The target was a GIY-YIG nuclease family protein from Rhodobacterales.

Target sequence: MAIDRRAARAAWKQRDEIWTIYAARTGGQVWVGVTRDVEAIRNRLSFTLRMQDCRTKGMQAAWDGNLEIEALEELDPTLSPMARRDTAQERRDHWCETLGATAIEA

Starting binder sequence: SAEEEFRAMLPRLRKVVREDVRRYGRRAAINGAIRYLEYKAPELPPRLRREAERIIRALRRLQ

Predicted starting complex, target first:
Amino acid sequence: MAIDRRAARAAWKQRDEIWTIYAARTGGQVWVGVTRDVEAIRNRLSFTLRMQDCRTKGMQAAWDGNLEIEALEELDPTLSPMARRDTAQERRDHWCETLGATAIEA
Amino acid sequence: SAEEEFRAMLPRLRKVVREDVRRYGRRAAINGAIRYLEYKAPELPPRLRREAERIIRALRRLQ
């Protein structure tokens, strides 16, 4: 009996990804985004700000030399891919309202 | 122009990498530069994209 390695690999990959809603803070302002790797987004935002090439709306102008990243919420890893995407958008928008933050579009 | 922006980016990248080596070590600094260039490269005209990819390969050899 042949095992469907494509389906097994896809399921394994989705199970290992923890989607996280995060806040980014600089210059007294807050942004909220979604990531699959908080340390990767911390590094990318920090690096792009220092390169003066951050395209997150308003963040480069607000940047004061410091960047704080806070994990706000981890999404349920058992959600289907579609439900996860819908839930991520819903939770991001909730945190934006709660914190008075700008949504990060990627 | 895209050429002028790319040329200005290189000395800034070198400065940021130097700071990262001091703060986080050489491996983390090189990884950061590679990730930035990979993020930037698709936006570049073909000639500058090839230059960026050449730099990425050189950085990977230093790891």

All structures and binding outcomes described here were computed, and none was measured.

## Round 1: p.Tyr36Lys

The substitution p.Tyr36Lys, in the binder's second helix, appeared to leave predicted affinity far lower. Tyr36 had rested against target Phe47, Thr48 and Met51 and hydrogen-bonded to target Asp53. With lysine, the binder could not be placed reliably. A flexible, charged chain was probably a poor replacement for a ring that covered nonpolar surface while presenting a hydroxyl.

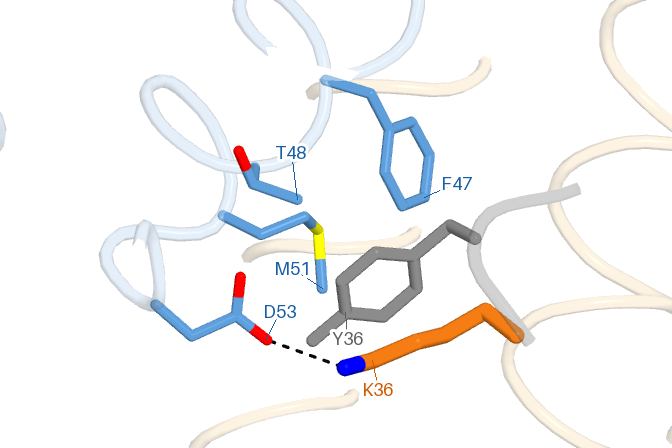
Binder p.Tyr36Lys beside target Phe47, Thr48, Met51 and Asp53, with the old side chain gray, the new one orange and target residues blue. Dashes in these pictures mark polar contacts in a single prediction; the text counts only contacts that most of the models share.

## Round 2: p.Val16Leu

Once the binder acquired p.Val16Leu in its first helix, the modelled complex was less stable. Leucine touched the same target residues as valine: Phe47, Arg50 and Met51. Binder Arg35 and Tyr36 gained contacts, but binder Leu13 lost touch with target Met51. The longer side chain may have crowded a site that valine already filled.

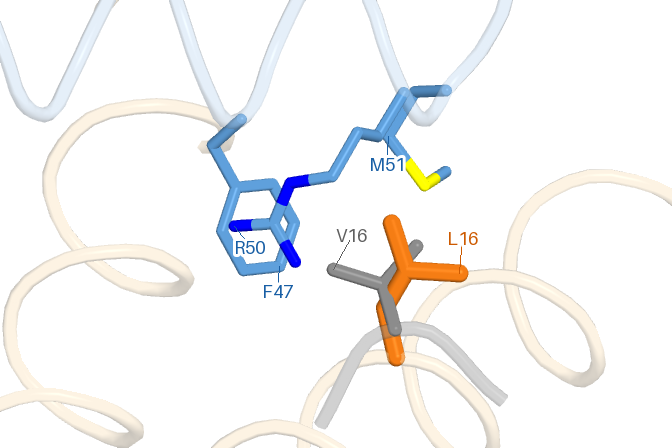
Binder p.Val16Leu with target Phe47, Arg50 and Met51.

## Round 3: p.Arg12His

In the first helix, p.Arg12His amounted to a loss for predicted binding. Arginine had lain along target Met51 and Gln52, whereas the histidine variant gave no dependable bound structure. The contacts therefore could not show why it fared worse.

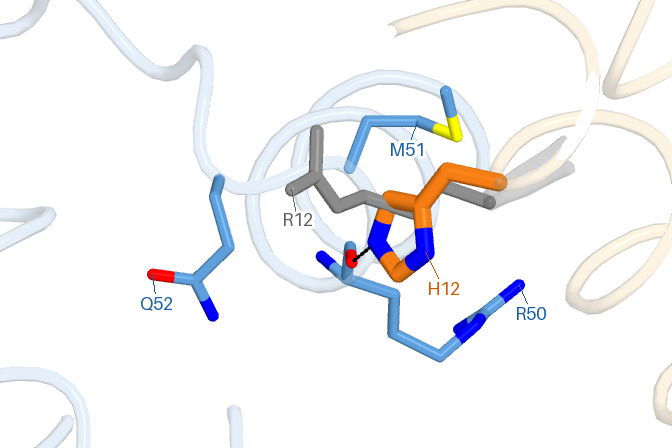
Binder p.Arg12His with target Arg50, Met51 and Gln52.

## Round 4: p.Leu13Phe

The main point about p.Leu13Phe was that it left the predicted interaction about the same. Both side chains reached from the first helix to target Phe47 and Met51, suggesting that either hydrophobic shape would serve. Added contacts from binder Val17, Arg35 and Tyr36 brought no clear benefit, and leucine stayed.

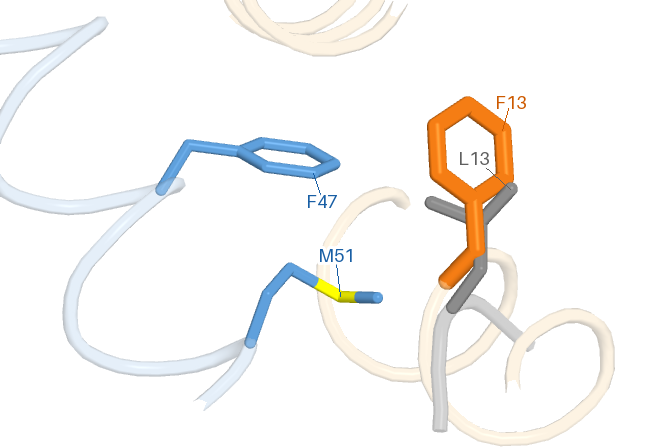
Binder p.Leu13Phe with target Phe47 and Met51.

## Round 5: p.Tyr36Arg

Carrying p.Tyr36Arg, the binder was severely impaired in predicted binding relative to the parent sequence. As with lysine, no credible complex emerged. Arginine could in principle have paired with target Asp53, but that possibility apparently did not compensate for removing the ring from target Phe47, Thr48 and Met51.

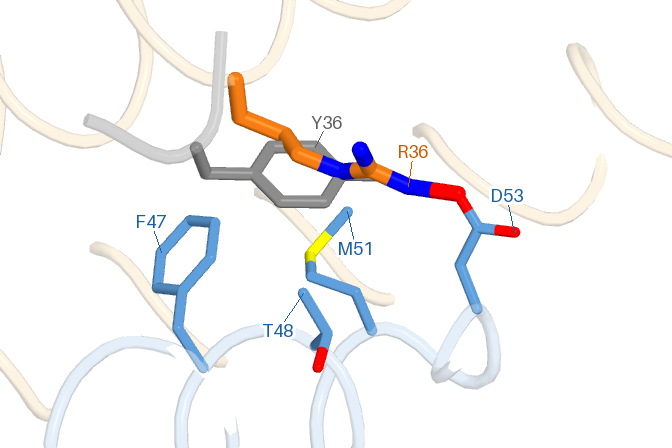
Binder p.Tyr36Arg with target Phe47, Thr48, Met51 and Asp53.

## Round 6: p.Asn31Asp

The p.Asn31Asp variant's predicted engagement with the target intensified. Asn31, in the second helix, had lacked a consistent partner, while aspartate hydrogen-bonded to target Asn43. Binder Val17 also reached target Phe47, and binder Arg35 reached target Ala40 and Arg44. A carboxylate readily accepts hydrogen bonds from an amide, which may have helped seat the helix. This variant became the parent sequence.

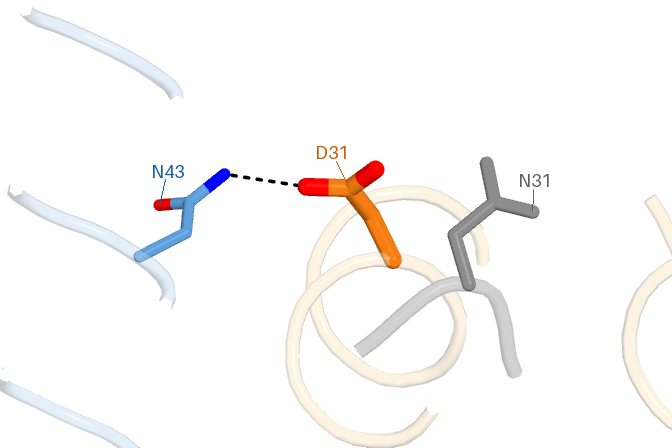
Binder p.Asn31Asp with target Asn43.

## Round 7: p.Arg35Gln

It seemed that p.Arg35Gln, one turn further along the second helix, lowered predicted affinity. Arginine had leaned on target Ala40 and Arg44, but glutamine held no lasting contact here. The bond from binder Asp31 to target Asn43 also vanished, as did close contact between binder Glu43 and target Arg55. In this background, the shorter side chain may have loosened the helix's fit.

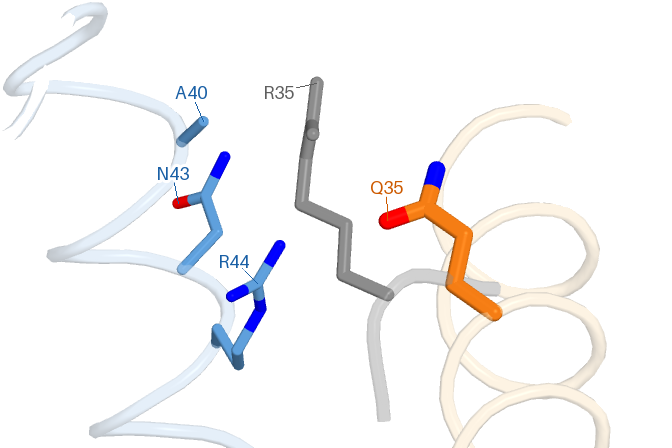
Binder p.Arg35Gln with target Ala40, Asn43 and Arg44.

## Round 8: p.Asp20Glu

With p.Asp20Glu in the first helix, the complex was predicted to be much more stable. Aspartate had offered only a salt bridge to target Arg50. Glutamate kept it, hydrogen-bonded to target Ser46, and settled against Ser46, Phe47 and Arg50. Binder Glu19 and Asp31 gained contacts, while binder Tyr39 and Glu43 lost some. One extra methylene probably let the same charge reach both polar partners while adding nonpolar contact. The substitution joined the parent sequence.

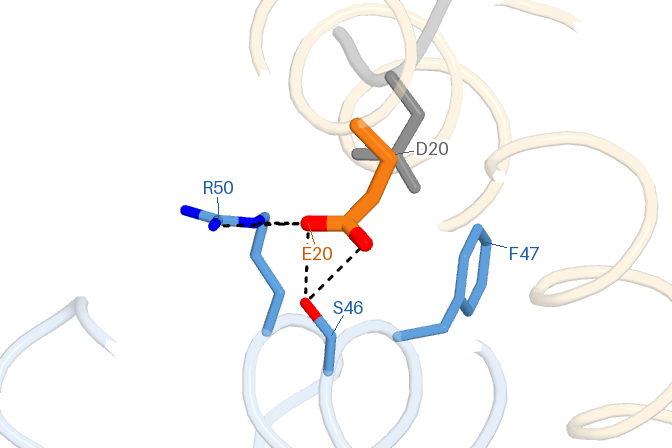
Binder p.Asp20Glu with target Ser46, Phe47 and Arg50.

## Round 9: p.Val17Phe

By the calculation, p.Val17Phe made little difference to binding. Either residue met target Phe47 from the first helix, and binder Tyr24 now touched target Ser46. There was apparently room for a ring but no clear reward for one, so the parent sequence stood.

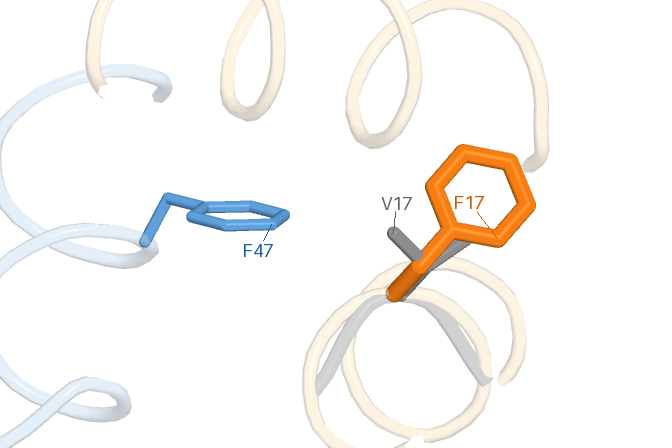
Binder p.Val17Phe with target Phe47.

## Round 10: p.Val17Met, p.Glu20Phe, p.Ala33Leu and p.Arg35His

Together, p.Val17Met, p.Glu20Phe, p.Ala33Leu and p.Arg35His weakened the predicted interaction. Met17 and, in the second helix, Leu33 still touched target Phe47, while His35 kept target Arg44 but lost Ala40. Phe20 spread across target Asn43, Ser46, Phe47 and Arg50, but could form neither the hydrogen bond nor the salt bridge of glutamate. Binder Glu19 took up a salt bridge to target Arg50, and binder Tyr39 bonded to the backbone of target Asp53. Losing Glu20 was a plausible cause of the decline, although no single substitution could be blamed.

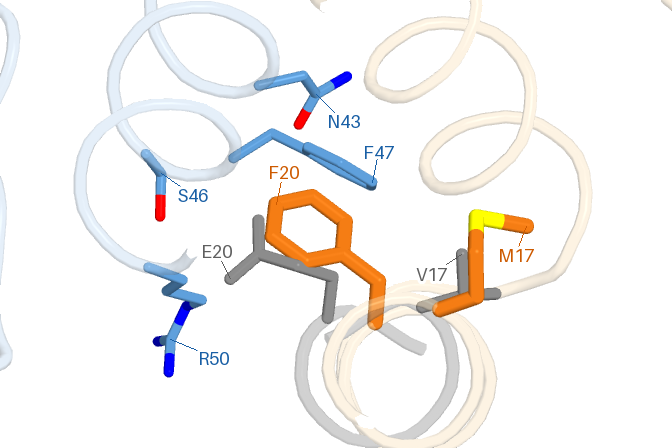
Binder p.Glu20Phe and p.Val17Met with target Asn43, Ser46, Phe47 and Arg50.

## Round 11: p.Tyr39Trp

Bearing p.Tyr39Trp in the second helix, the binder was essentially unchanged in predicted binding. Tyrosine had only grazed target Arg44, Thr48, Asp53 and Arg55, whereas the larger indole lay against the last three. The fuller contact brought no evident advantage, and tyrosine was retained.

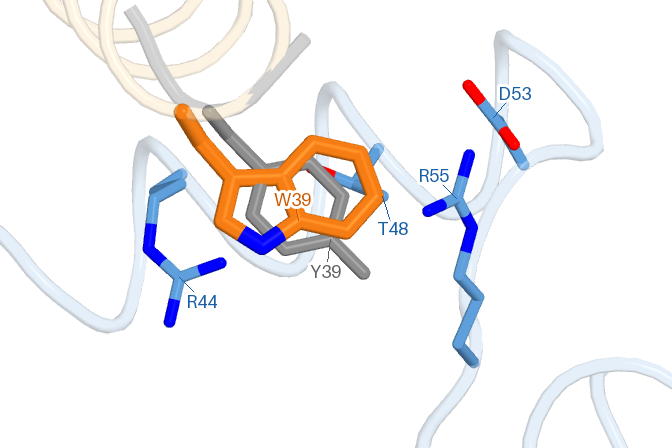
Binder p.Tyr39Trp with target Arg44, Thr48, Asp53 and Arg55.

## Round 12: p.Ala33Asn

The p.Ala33Asn variant's predicted engagement faded sharply. Alanine's methyl group had sat against target Phe47, and with asparagine no trustworthy arrangement was found. Since the bulkier leucine had kept that contact in round 10, albeit in a poorer design, the likelier problem was a polar amide pressed against a nonpolar ring.

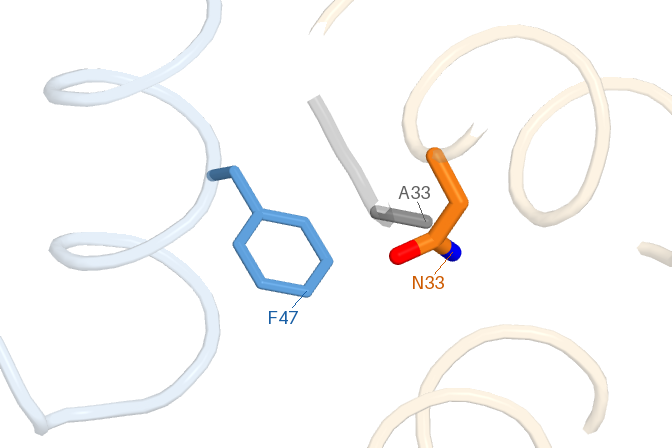
Binder p.Ala33Asn with target Phe47.

## Round 13: p.Glu43Arg

The charge reversal p.Glu43Arg, in the second helix, appeared to leave predicted affinity where it was. A salt bridge to target Arg55 gave way to contact between two positive side chains, while binder Lys40 no longer lay near that target arginine. One repulsion may have replaced another, and the bridge probably contributed little. The substitution was not kept.

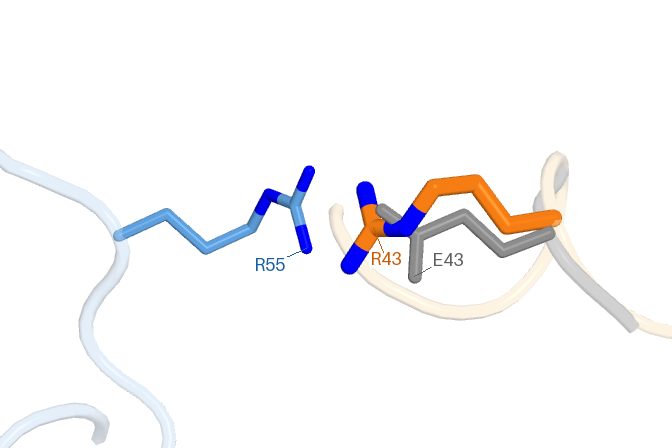
Binder p.Glu43Arg with target Arg55.

## Round 14: p.Val16Tyr

When the binder acquired p.Val16Tyr, the modelled complex became far less stable. Valine had nestled among target Phe47, Arg50 and Met51, and tyrosine yielded no convincing docked structure. Taken with leucine in round 2, this suggested a tight space in which the penalty grew with side-chain size.

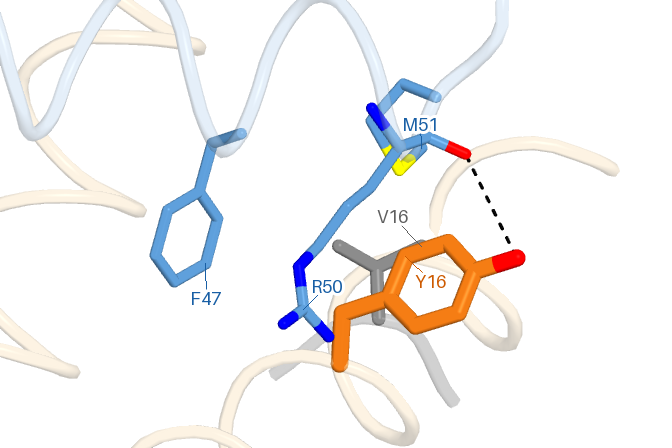
Binder p.Val16Tyr with target Phe47, Arg50 and Met51.

## Round 15: p.Pro11Val, p.Val17Phe, p.Arg35Gln and p.Tyr39Trp

The combination of p.Pro11Val, p.Val17Phe, p.Arg35Gln and p.Tyr39Trp was a gain for predicted binding. Gln35 now hydrogen-bonded to the backbone of target Ala40 and touched Arg44. Trp39 lay against target Asp53 and Arg55, Phe17 met target Phe47, and binder Tyr24 reached target Arg42 and Ser46. Neither residue at position 11 held a contact, although removing proline could have steadied the first helix.

Individually, Phe17 and Trp39 had been neutral, and Gln35 had been harmful in an earlier parent sequence. The benefit could thus be credited only to the set, and all four were carried forward.

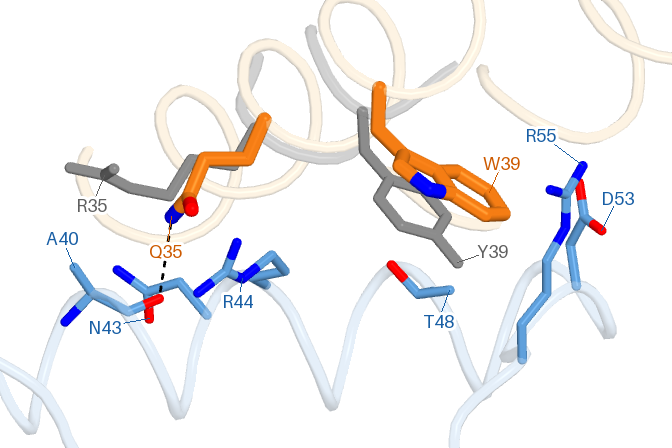
Binder p.Arg35Gln and p.Tyr39Trp with target Ala40, Asn43, Arg44, Thr48, Asp53 and Arg55.

## Round 16: p.Arg12Gln

The substitution p.Arg12Gln left the predicted interaction largely alone. In this parent sequence, arginine touched target Met51 and hydrogen-bonded to its backbone. Glutamine kept the contact without the bond, implying that neither the bond nor the positive charge was essential. Arginine nevertheless remained.

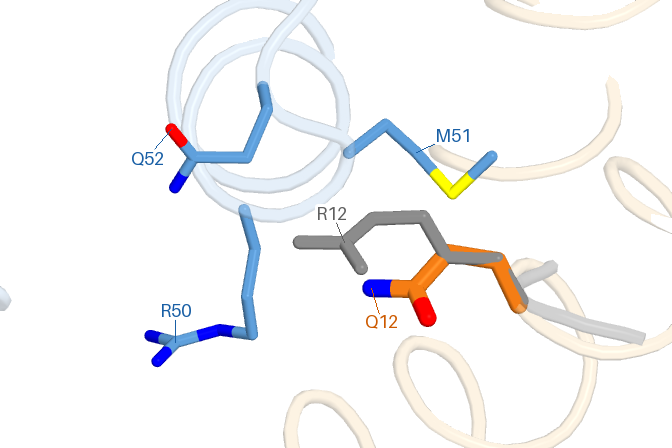
Binder p.Arg12Gln with target Arg50, Met51 and Gln52.

## Round 17: p.Glu20Ser

Carrying p.Glu20Ser, the binder was greatly impaired in predicted binding. Serine merely brushed target Phe47 and Arg50, forfeiting the salt bridge to Arg50 and the hydrogen bond to target Ser46. Binder Phe17, Glu19 and Arg23 also lost interactions, and gains at binder Met9, Gln35 and Trp39 did not compensate. The position seemed to need both reach and negative charge.

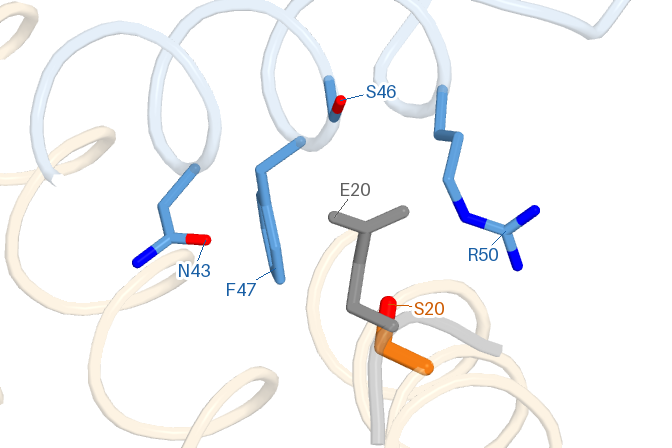
Binder p.Glu20Ser with target Asn43, Ser46, Phe47 and Arg50.

## Round 18: p.Lys15Glu, p.Asp31Ser, p.Gln35Ala and p.Trp39Met

With p.Lys15Glu, p.Asp31Ser, p.Gln35Ala and p.Trp39Met, predicted engagement remained steady. Position 15, in the first helix, had no regular partner before or after. Ser31 and Ala35 gave up their predecessors' hydrogen bonds but still touched target Asn43 and Arg44, respectively. Met39 kept target Arg55 and exchanged Asp53 for Thr48. Those bonds were apparently dispensable in this combination, though opposing effects might have cancelled. The set was not adopted.

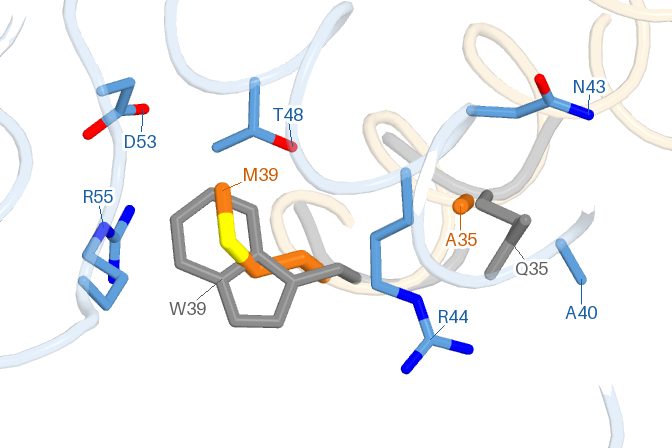
Binder p.Trp39Met and p.Gln35Ala with target Ala40, Asn43, Arg44, Thr48, Asp53 and Arg55.

## Round 19: p.Arg12Trp

It appeared that p.Arg12Trp left predicted affinity about level. Tryptophan preserved both the contact with target Met51 and the bond to its backbone, and binder Met9 also reached that residue. Tolerance of glutamine and tryptophan pointed to a permissive site, leaving the earlier histidine result unexplained. The parent sequence was unchanged.

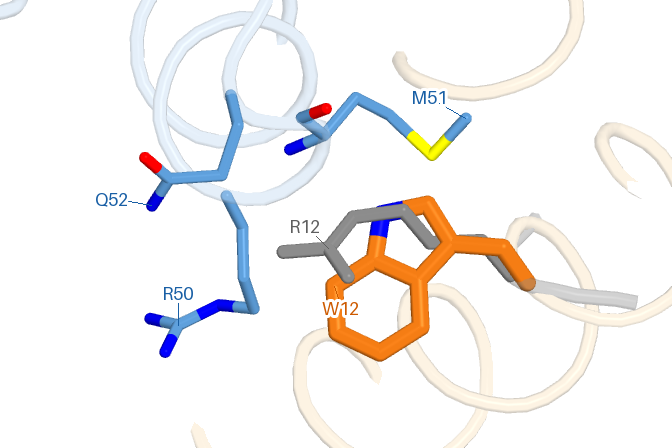
Binder p.Arg12Trp with target Arg50, Met51 and Gln52.

## The final design and the target's preferences

The best design came from round 15 and carried p.Pro11Val, p.Val17Phe, p.Asp20Glu, p.Asn31Asp, p.Arg35Gln and p.Tyr39Trp. Its interface was modelled with confidence, and its predicted binding was far better than that of the starting binder.

Final binder sequence: SAEEEFRAMLVRLRKVFREEVRRYGRRAAIDGAIQYLEWKAPELPPRLRREAERIIRALRRLQ

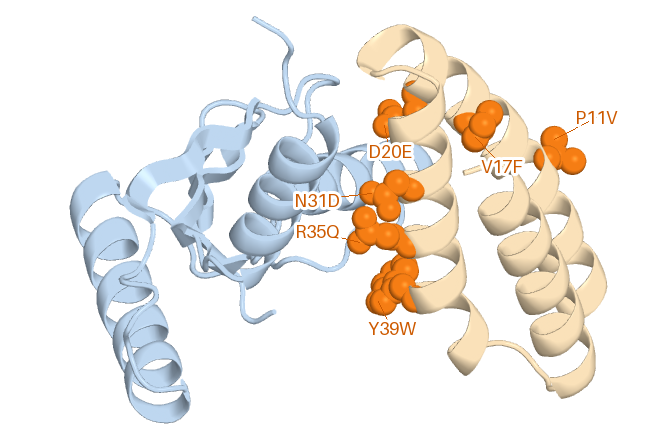
The whole final complex, with the target pale blue, the binder pale orange and side chains that differ from the start shown as orange spheres.

The predictions favored a close nonpolar fit around target Phe47 and Met51, supplied by both binder helices. This meant a compact valine at binder position 16, alanine at 33, and tyrosine at 36, whose hydroxyl also reached target Asp53. Positions 13 and 17 accepted aliphatic or aromatic side chains. Beside this patch, the strongest polar preference was glutamate at 20, long enough to engage both target Ser46 and Arg50.

Aspartate at binder position 31, facing target Asn43, was favored over asparagine, although serine was tolerated in combination. The choice at 35 depended on the surrounding sequence, and positions 12, 39 and 43 allowed more variety. The predictions argued against enlarging Val16, shortening or neutralizing Glu20, placing a polar amide at 33, replacing Tyr36 with a positive side chain, or putting histidine at 12.